# Replacements in a minibinder against a cyanobacterial zinc-dependent peptidase

The starting design was a 73-residue minibinder that laid helices 1 and 3 against a mostly helical surface of a zinc-dependent peptidase from Cyanophyceae. All structures and binding outcomes here were computed by a prediction model, not measured.

Target sequence, possibly a single domain: MQQNSDYLIWAEVMTKEYQRLCNDVQLDRKTVIDSYGATNPAEFFAVATETFFEKPHQLQNQHPALYQLLQRYYQLAPVQWD

Starting binder: MDPKEIVRYYKRIVREAVEASEESGDIEDLIEDLIEIYDEYMEELSGKSEELADVITRVNKAMEFFAKWVFSQ

This is the structural model for those sequences.
């Protein structure tokens, strides 16, 4: 039950961020999250995770809700690794 | 803990999870595949690094959320 409400929060952030990336790519905007993540939801999850580890400061600055979500559930803070 | 090791294993697991999602017909099949992926990596890592095993255990919740989310889209 607590897991179900946690899922809804997680899914809301992921859905909004996926929709944002799809929209930015459609508008030919430069994106911190690789445009390949707009291919489908599964690819978005993978690309967002890769961005969290490879470009943590940029993700935190431009996608704070997504960064905070991934930091919470992975229990890692890559911005502190450099 | 070596952040490069964490990133390497996590990226491999996530990519395997995405591949499983493309081949699975329903959420139950995907969850079974994700459990298998998790178990294989835990078997490989638990004798090598407690920190890596702990990281893999923590991200398992994200894999369950991933499965639900993908099939809800």
């Amino acid at each position: 039950m607590q897991q179900n409400s946690d899922y809804l929060i997680w899914a809301e952030v992921m859905t909004k961020e996926y929709q944002r990336l799809c929209n930015d790519v459609q508008l030919d905007r430069k994106t911190v999250i690789d445009s390949y993540g707009a291919t489908n939801p599964a690819e978005f999850f993978a690309v967002a995770t890769e961005t969290f580890f490879e470009k943590p400061h940029q993700l935190q600055n431009q996608h704070p809700a997504l960064y905070q979500l991934l930091q919470r559930y992975y229990q890692l803070a890559p911005v502190q690794w450099d | 803990m070596d952040p490069k090791e964490i990133v390497r294993y996590y990226k491999r697991i996530v990519r395997e999870a995405v591949e499983a999602s493309e081949e699975s017909g329903d959420i139950e099949d995907l969850i079974e595949d994700l459990i298998e992926i998790y178990d294989e990596y835990m078997e490989e890592l638990s004798g090598k690094s407690e920190e890596l095993a702990d990281v893999i255990t923590r991200v398992n919740k994200a894999m369950e959320f991933f499965a639900k989310w993908v099939f809800s889209q």

On binder helix 1, V7, Y10, V14 and V18 covered a hydrophobic strip including target A42, F45 and F53, while K11 and R15 paired with target glutamates. On helix 3, F65, F66 and W69 met an aromatic-rich patch around target Y7, W10 and F45. Below, residues belong to the binder unless labelled as the target's.

## Step 1: R58N and K68R

R58N with K68R ranked better than the start, and both were kept. R58 had hydrogen-bonded to target Q75, whereas the shorter N58 bonded to the backbone of target Y74 and rested against both residues. Farther along helix 3, R68 stayed against target Y7 and added a hydrogen bond to target N4. Either replacement could have supplied the gain.

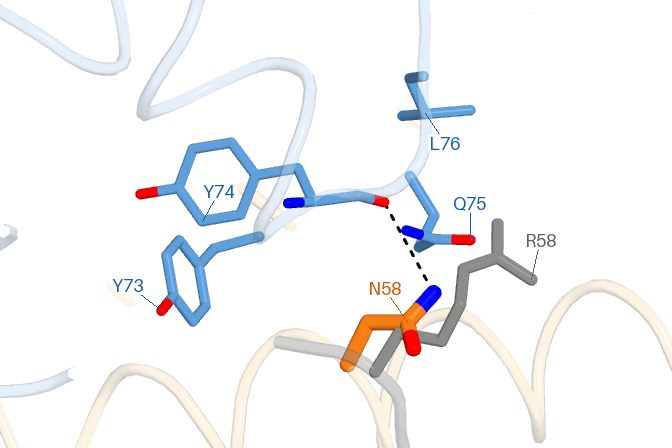
R58N beside target Y74 and Q75, with the old side chain gray, the new one orange and target residues blue. The close-ups each come from a single predicted structure, whose polar contacts are dashed; the description keeps to bonds found in a majority of the models.

## Step 2: I6V, R15F and E64L

I6V, R15F and E64L left the ranking about level and were not adopted. On helix 1, F15 gave up the arginine's salt bridges to target E43 and E50, while V6 settled against target L76. Position 64 had little contact either way. The bridges were perhaps dispensable, or their loss was offset.

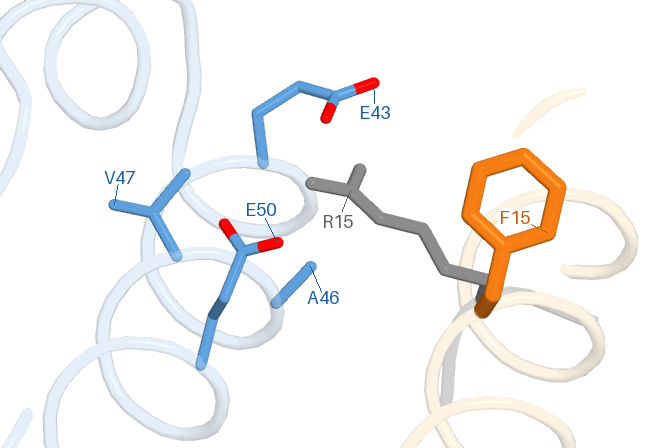
R15F near target E43, A46 and E50.

## Step 3: N58Q, E64L and W69Y

Together, N58Q, E64L and W69Y were predicted to weaken binding greatly. Y69 still hydrogen-bonded to target T15, but lost the tryptophan's packing against target T15 and Y18 and its backbone bond to target Y7. Q58 let go of target Y74. The smaller ring was a plausible cause, though it was not tested alone.

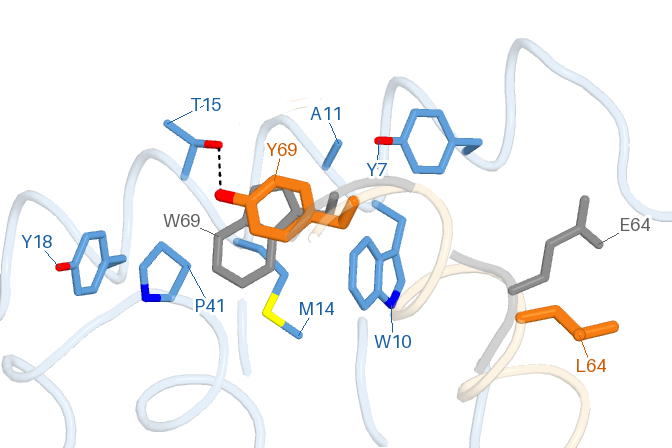
W69Y and E64L, with target W10, M14, T15 and Y18.

## Step 4: P3H, E5L and S21Y

The helix 1 replacements P3H, E5L and S21Y were expected to enhance affinity and were carried forward. H3 lay against target W81, as proline had, and added a hydrogen bond. Y21 covered target A42, which serine had only grazed, while L5 made no lasting contact. Both ends of the helix may have contributed.

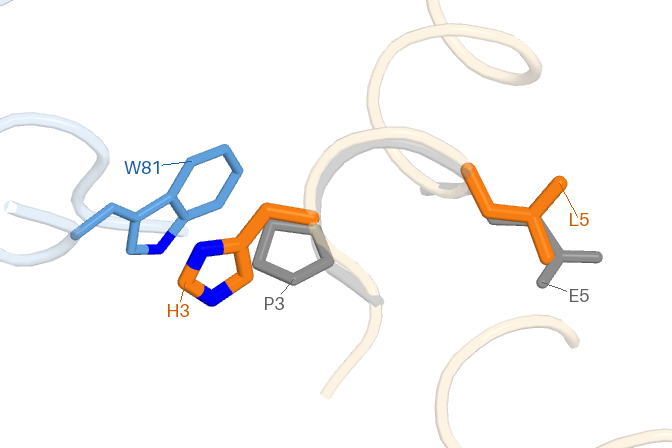
P3H and E5L, with target W81.

## Step 5: E22S and F66W

With E22S and F66W, the design ranked worse than the best design so far. S22 removed a negative charge near target E43, and W66 reached target W10, both seemingly helpful. However, V14 lost target T49, so the bulkier ring may have disturbed the neighboring fit.

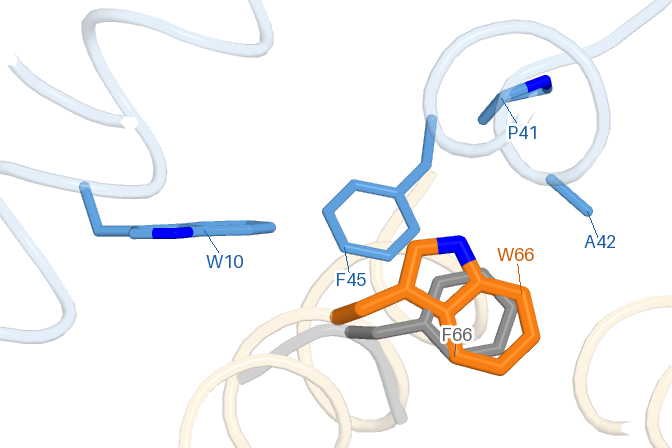
F66W among target W10, A42 and F45.

## Step 6: Y10L and R15N

Predicted binding hardly changed with Y10L and R15N, and neither was kept. L10 held target F53 but lost target Y74 and L76, N58 also left target Y74, and N15 formed no salt bridges. New packing by V55 and V59 on the vacated residues may have compensated.

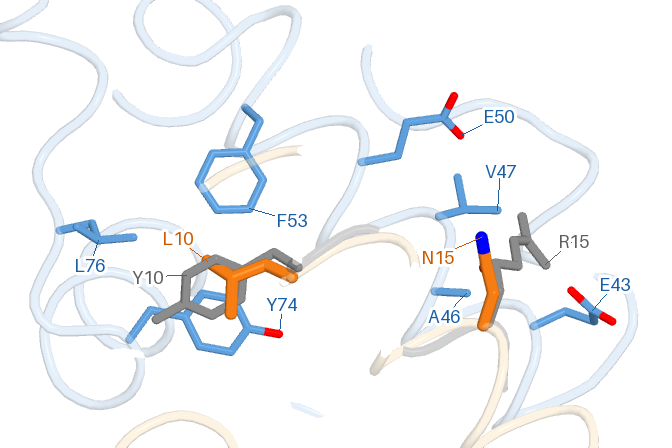
Y10L and R15N, with target E43, E50, F53 and Y74.

## Step 7: E22R and V70P

E22R plus V70P ranked far worse. Despite its complementary charge, R22 only brushed target N40 and E43. P70 lost the valine's hold on target P41 and A42, and Q73 also left target P41. Proline lacks a backbone amide hydrogen and may have distorted the end of helix 3.

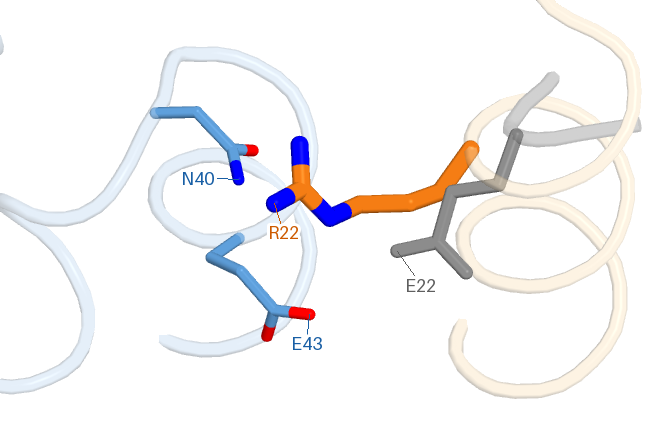
E22R near target N40 and E43.

## Step 8: R15I and W69V

R15I and W69V were expected to reduce affinity sharply. V69 touched only target Y7 and W10, giving up the indole's broad coverage and its hydrogen bond to target T15. I15 made no stable contact, and the binder shifted. Since losing R15 had been tolerated in other combinations, W69V was the likelier cause.

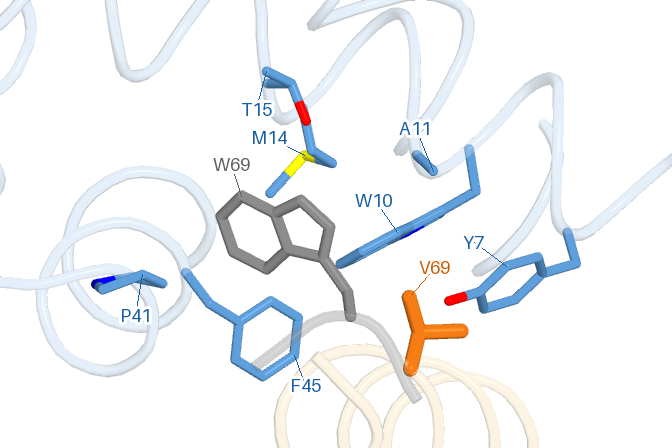
W69V facing target Y7, W10, M14 and T15.

## Step 9: H3N, I6V and K11A

Weaker binding was predicted for H3N, I6V and K11A. N3 remained against target W81 without the hydrogen bond, and A11 lost the lysine's salt bridge to target E54 and packing on target E50. V6, like isoleucine, merely skimmed target L76, which pointed to the lost polar contacts.

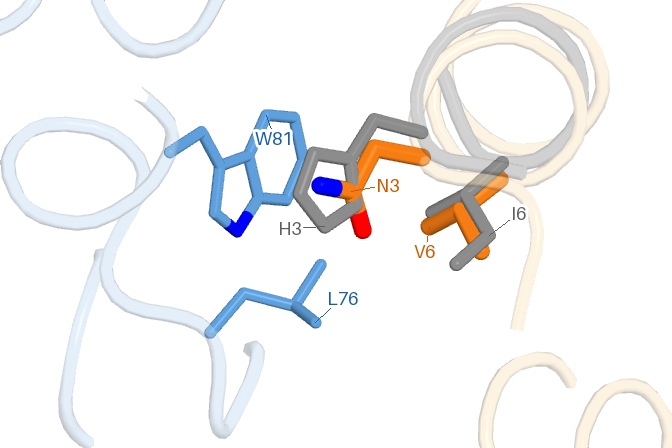
H3N and I6V, with target L76 and W81.

## Step 10: Y10E and V14I

Y10E with V14I ranked about the same, leaving the best design so far in place. I14 met target F45, A46 and T49 just as valine had, suggesting room for a slightly larger hydrophobic group. E10 retained only target F53, and V55 and V59 again took up target L76 and Y74.

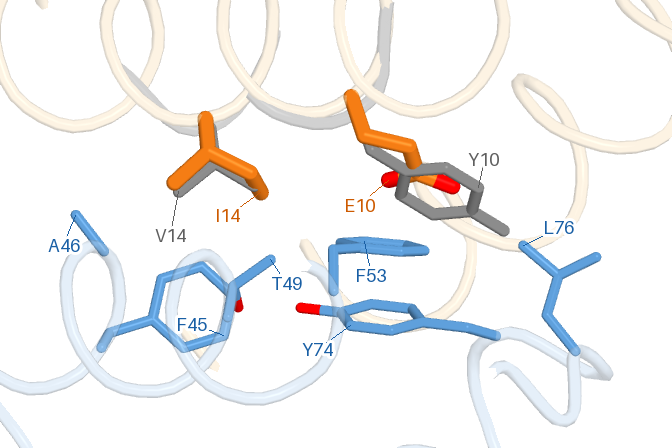
V14I and Y10E, with target F45, T49, F53 and Y74.

## Step 11: F66S

F66S alone was predicted to weaken binding greatly. Serine still touched target F45 but no longer reached target A42, and N58 lost its bond to target Y74. A small polar group probably could not replace the phenyl ring on this hydrophobic surface.

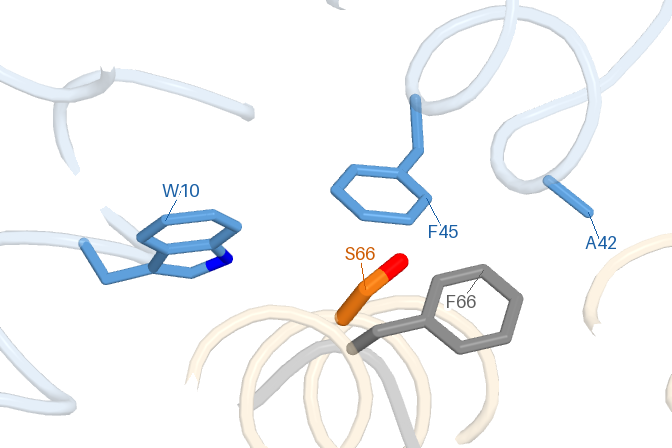
F66S beside target W10, A42 and F45.

## Step 12: F65M and F66R

The adjacent replacements F65M and F66R ranked far worse. M65 lost target W10, while R66 left target A42 and lay among target W10, F45 and Y74. Burying a charge there without an acidic partner was probably costly.

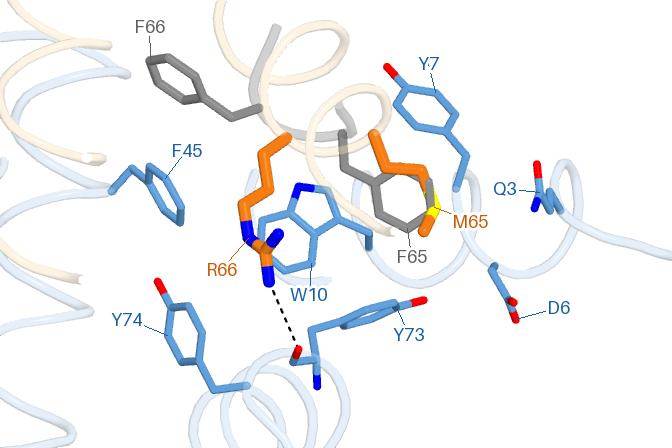
F65M and F66R, with target Y7, W10, F45 and Y74.

## Step 13: F65A

On its own, F65A was predicted to strengthen binding, and it joined the best design so far. Alanine gave up target D6 and Y7 but kept target W10 and Y73. Meanwhile K61 gained target Y73, A62 gained target W10, and Q73 hydrogen-bonded to target T15. Removing the ring may have let helix 3 seat more closely.

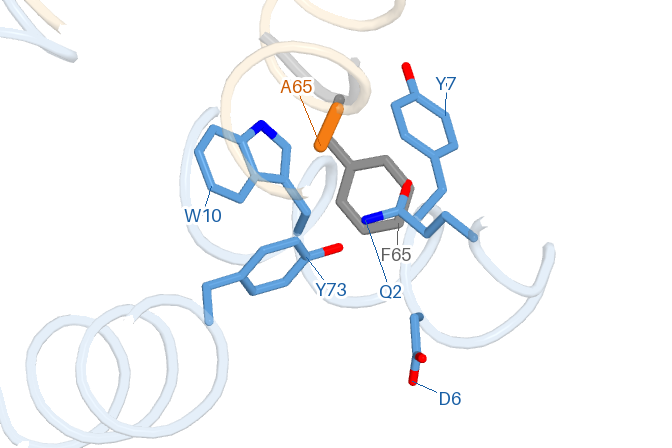
F65A near target D6, Y7, W10 and Y73.

## Step 14: H3Y, V14E and N58F

A large reduction in affinity was expected from H3Y, V14E and N58F. E14 lost target F45 and T49 and brought a negative charge close to target E50, a likely penalty. Y3 and F58 also lacked their predecessors' hydrogen bonds, so the cost may have been shared.

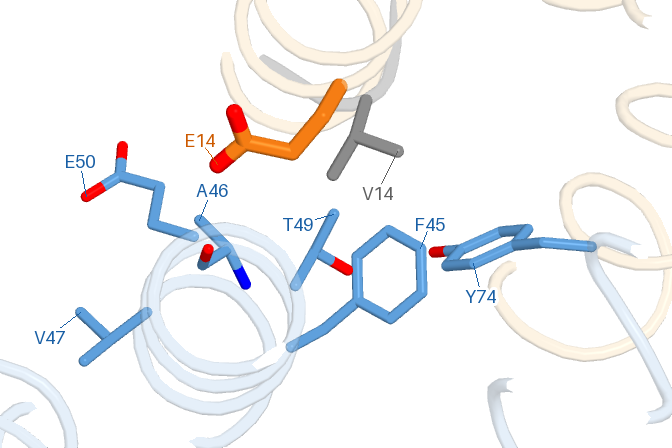
V14E among target F45, A46, T49 and E50.

## Step 15: I6F and V18A

I6F and V18A together ranked worse. F6 gained packing on target L76, and A18 still touched target A42, so their own contacts did not explain the result. Elsewhere, K11, W69 and V70 each lost some packing, hinting at a looser fit.

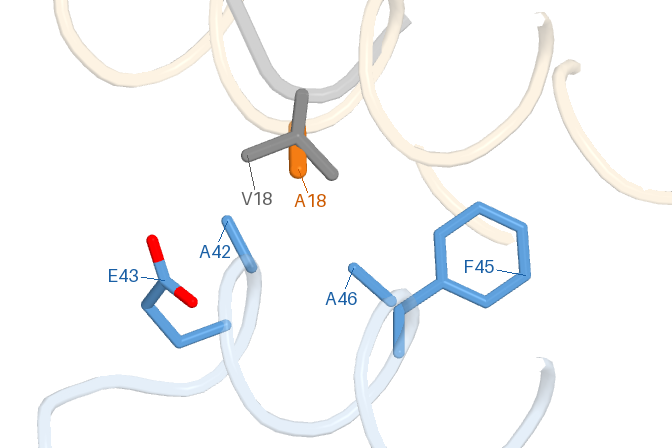
V18A near target A42, E43 and F45.

## Step 16: Y10F and N58L

Y10F with N58L was expected to reduce affinity. F10 preserved the ring's packing, but neither new side chain could hydrogen-bond to the backbone of target Y74. Those bonds had also vanished in steps 6 and 10 without evident cost. There V59 had gained contact with target Y74, a possible compensation absent here.

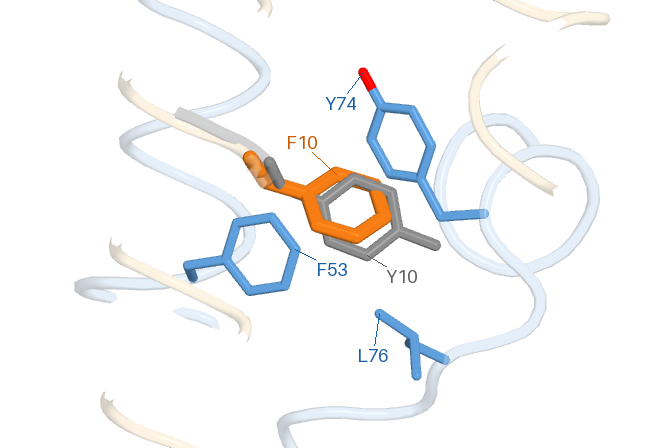
Y10F beside target F53, Y74 and L76.

## Step 17: Y10R, F66Y and R68E

The combination of Y10R, F66Y and R68E ranked far worse. R10 kept the bond to target Y74 but lost target L76, and E68 lost the bond to target N4. Y66 retained its packing partners while bringing a hydroxyl to a hydrophobic site. No single cause could be separated.

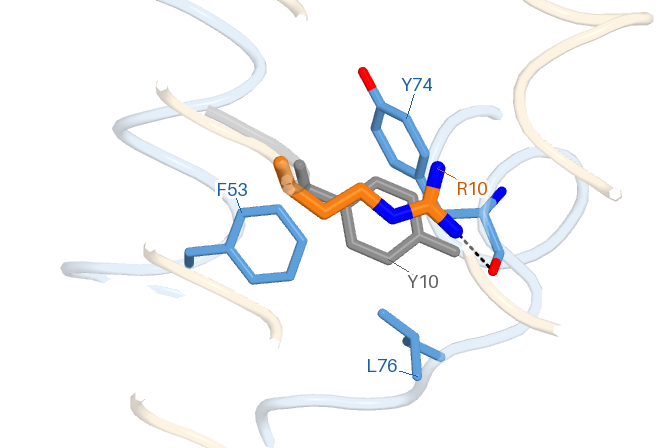
Y10R beside target F53, Y74 and L76.

## The resulting design: P3H, E5L, S21Y, R58N, F65A and K68R

The best design overall came from step 13 and included the replacements of steps 1 and 4. It ranked far better than the start, with a confidently predicted interface.

Final binder: MDHKLIVRYYKRIVREAVEAYEESGDIEDLIEDLIEIYDEYMEELSGKSEELADVITNVNKAMEAFARWVFSQ

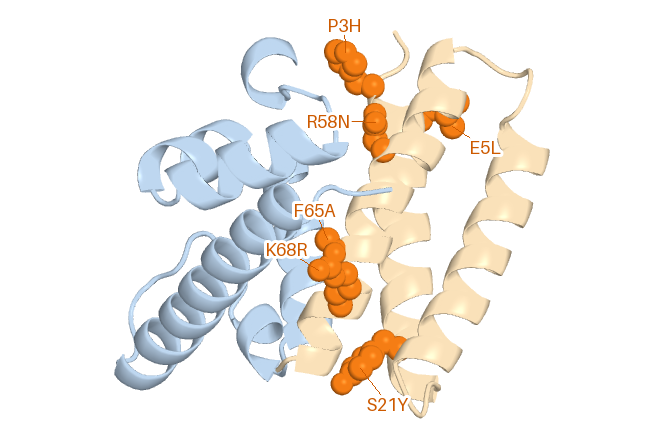
The final complex, with the target pale blue, the binder pale orange and side chains that differ from the start as orange spheres.

## What the predictions favored

On helix 3, the predictions favored F66 against target A42 and F45, and W69 spread across target W10, M14, T15 and P41. Every design that altered either ranked worse, although only F66 was tested alone. Beside these rings, position 65 did better as alanine than as phenylalanine.

On helix 1, valine or isoleucine at 14 suited the hydrophobic strip, flanked by V7 and V18. Around this core, the favored designs had H3, K11, N58 and R68 making polar contacts with target W81, E54, Y74 and N4, respectively, and Y21 covering target A42. Support for these came from combined replacements. Y10 and R15 appeared more exchangeable.

The predictions argued against small, charged or bulkier residues at 66 and smaller ones at 69 and, less directly, against an acid at 14 or a proline at 70.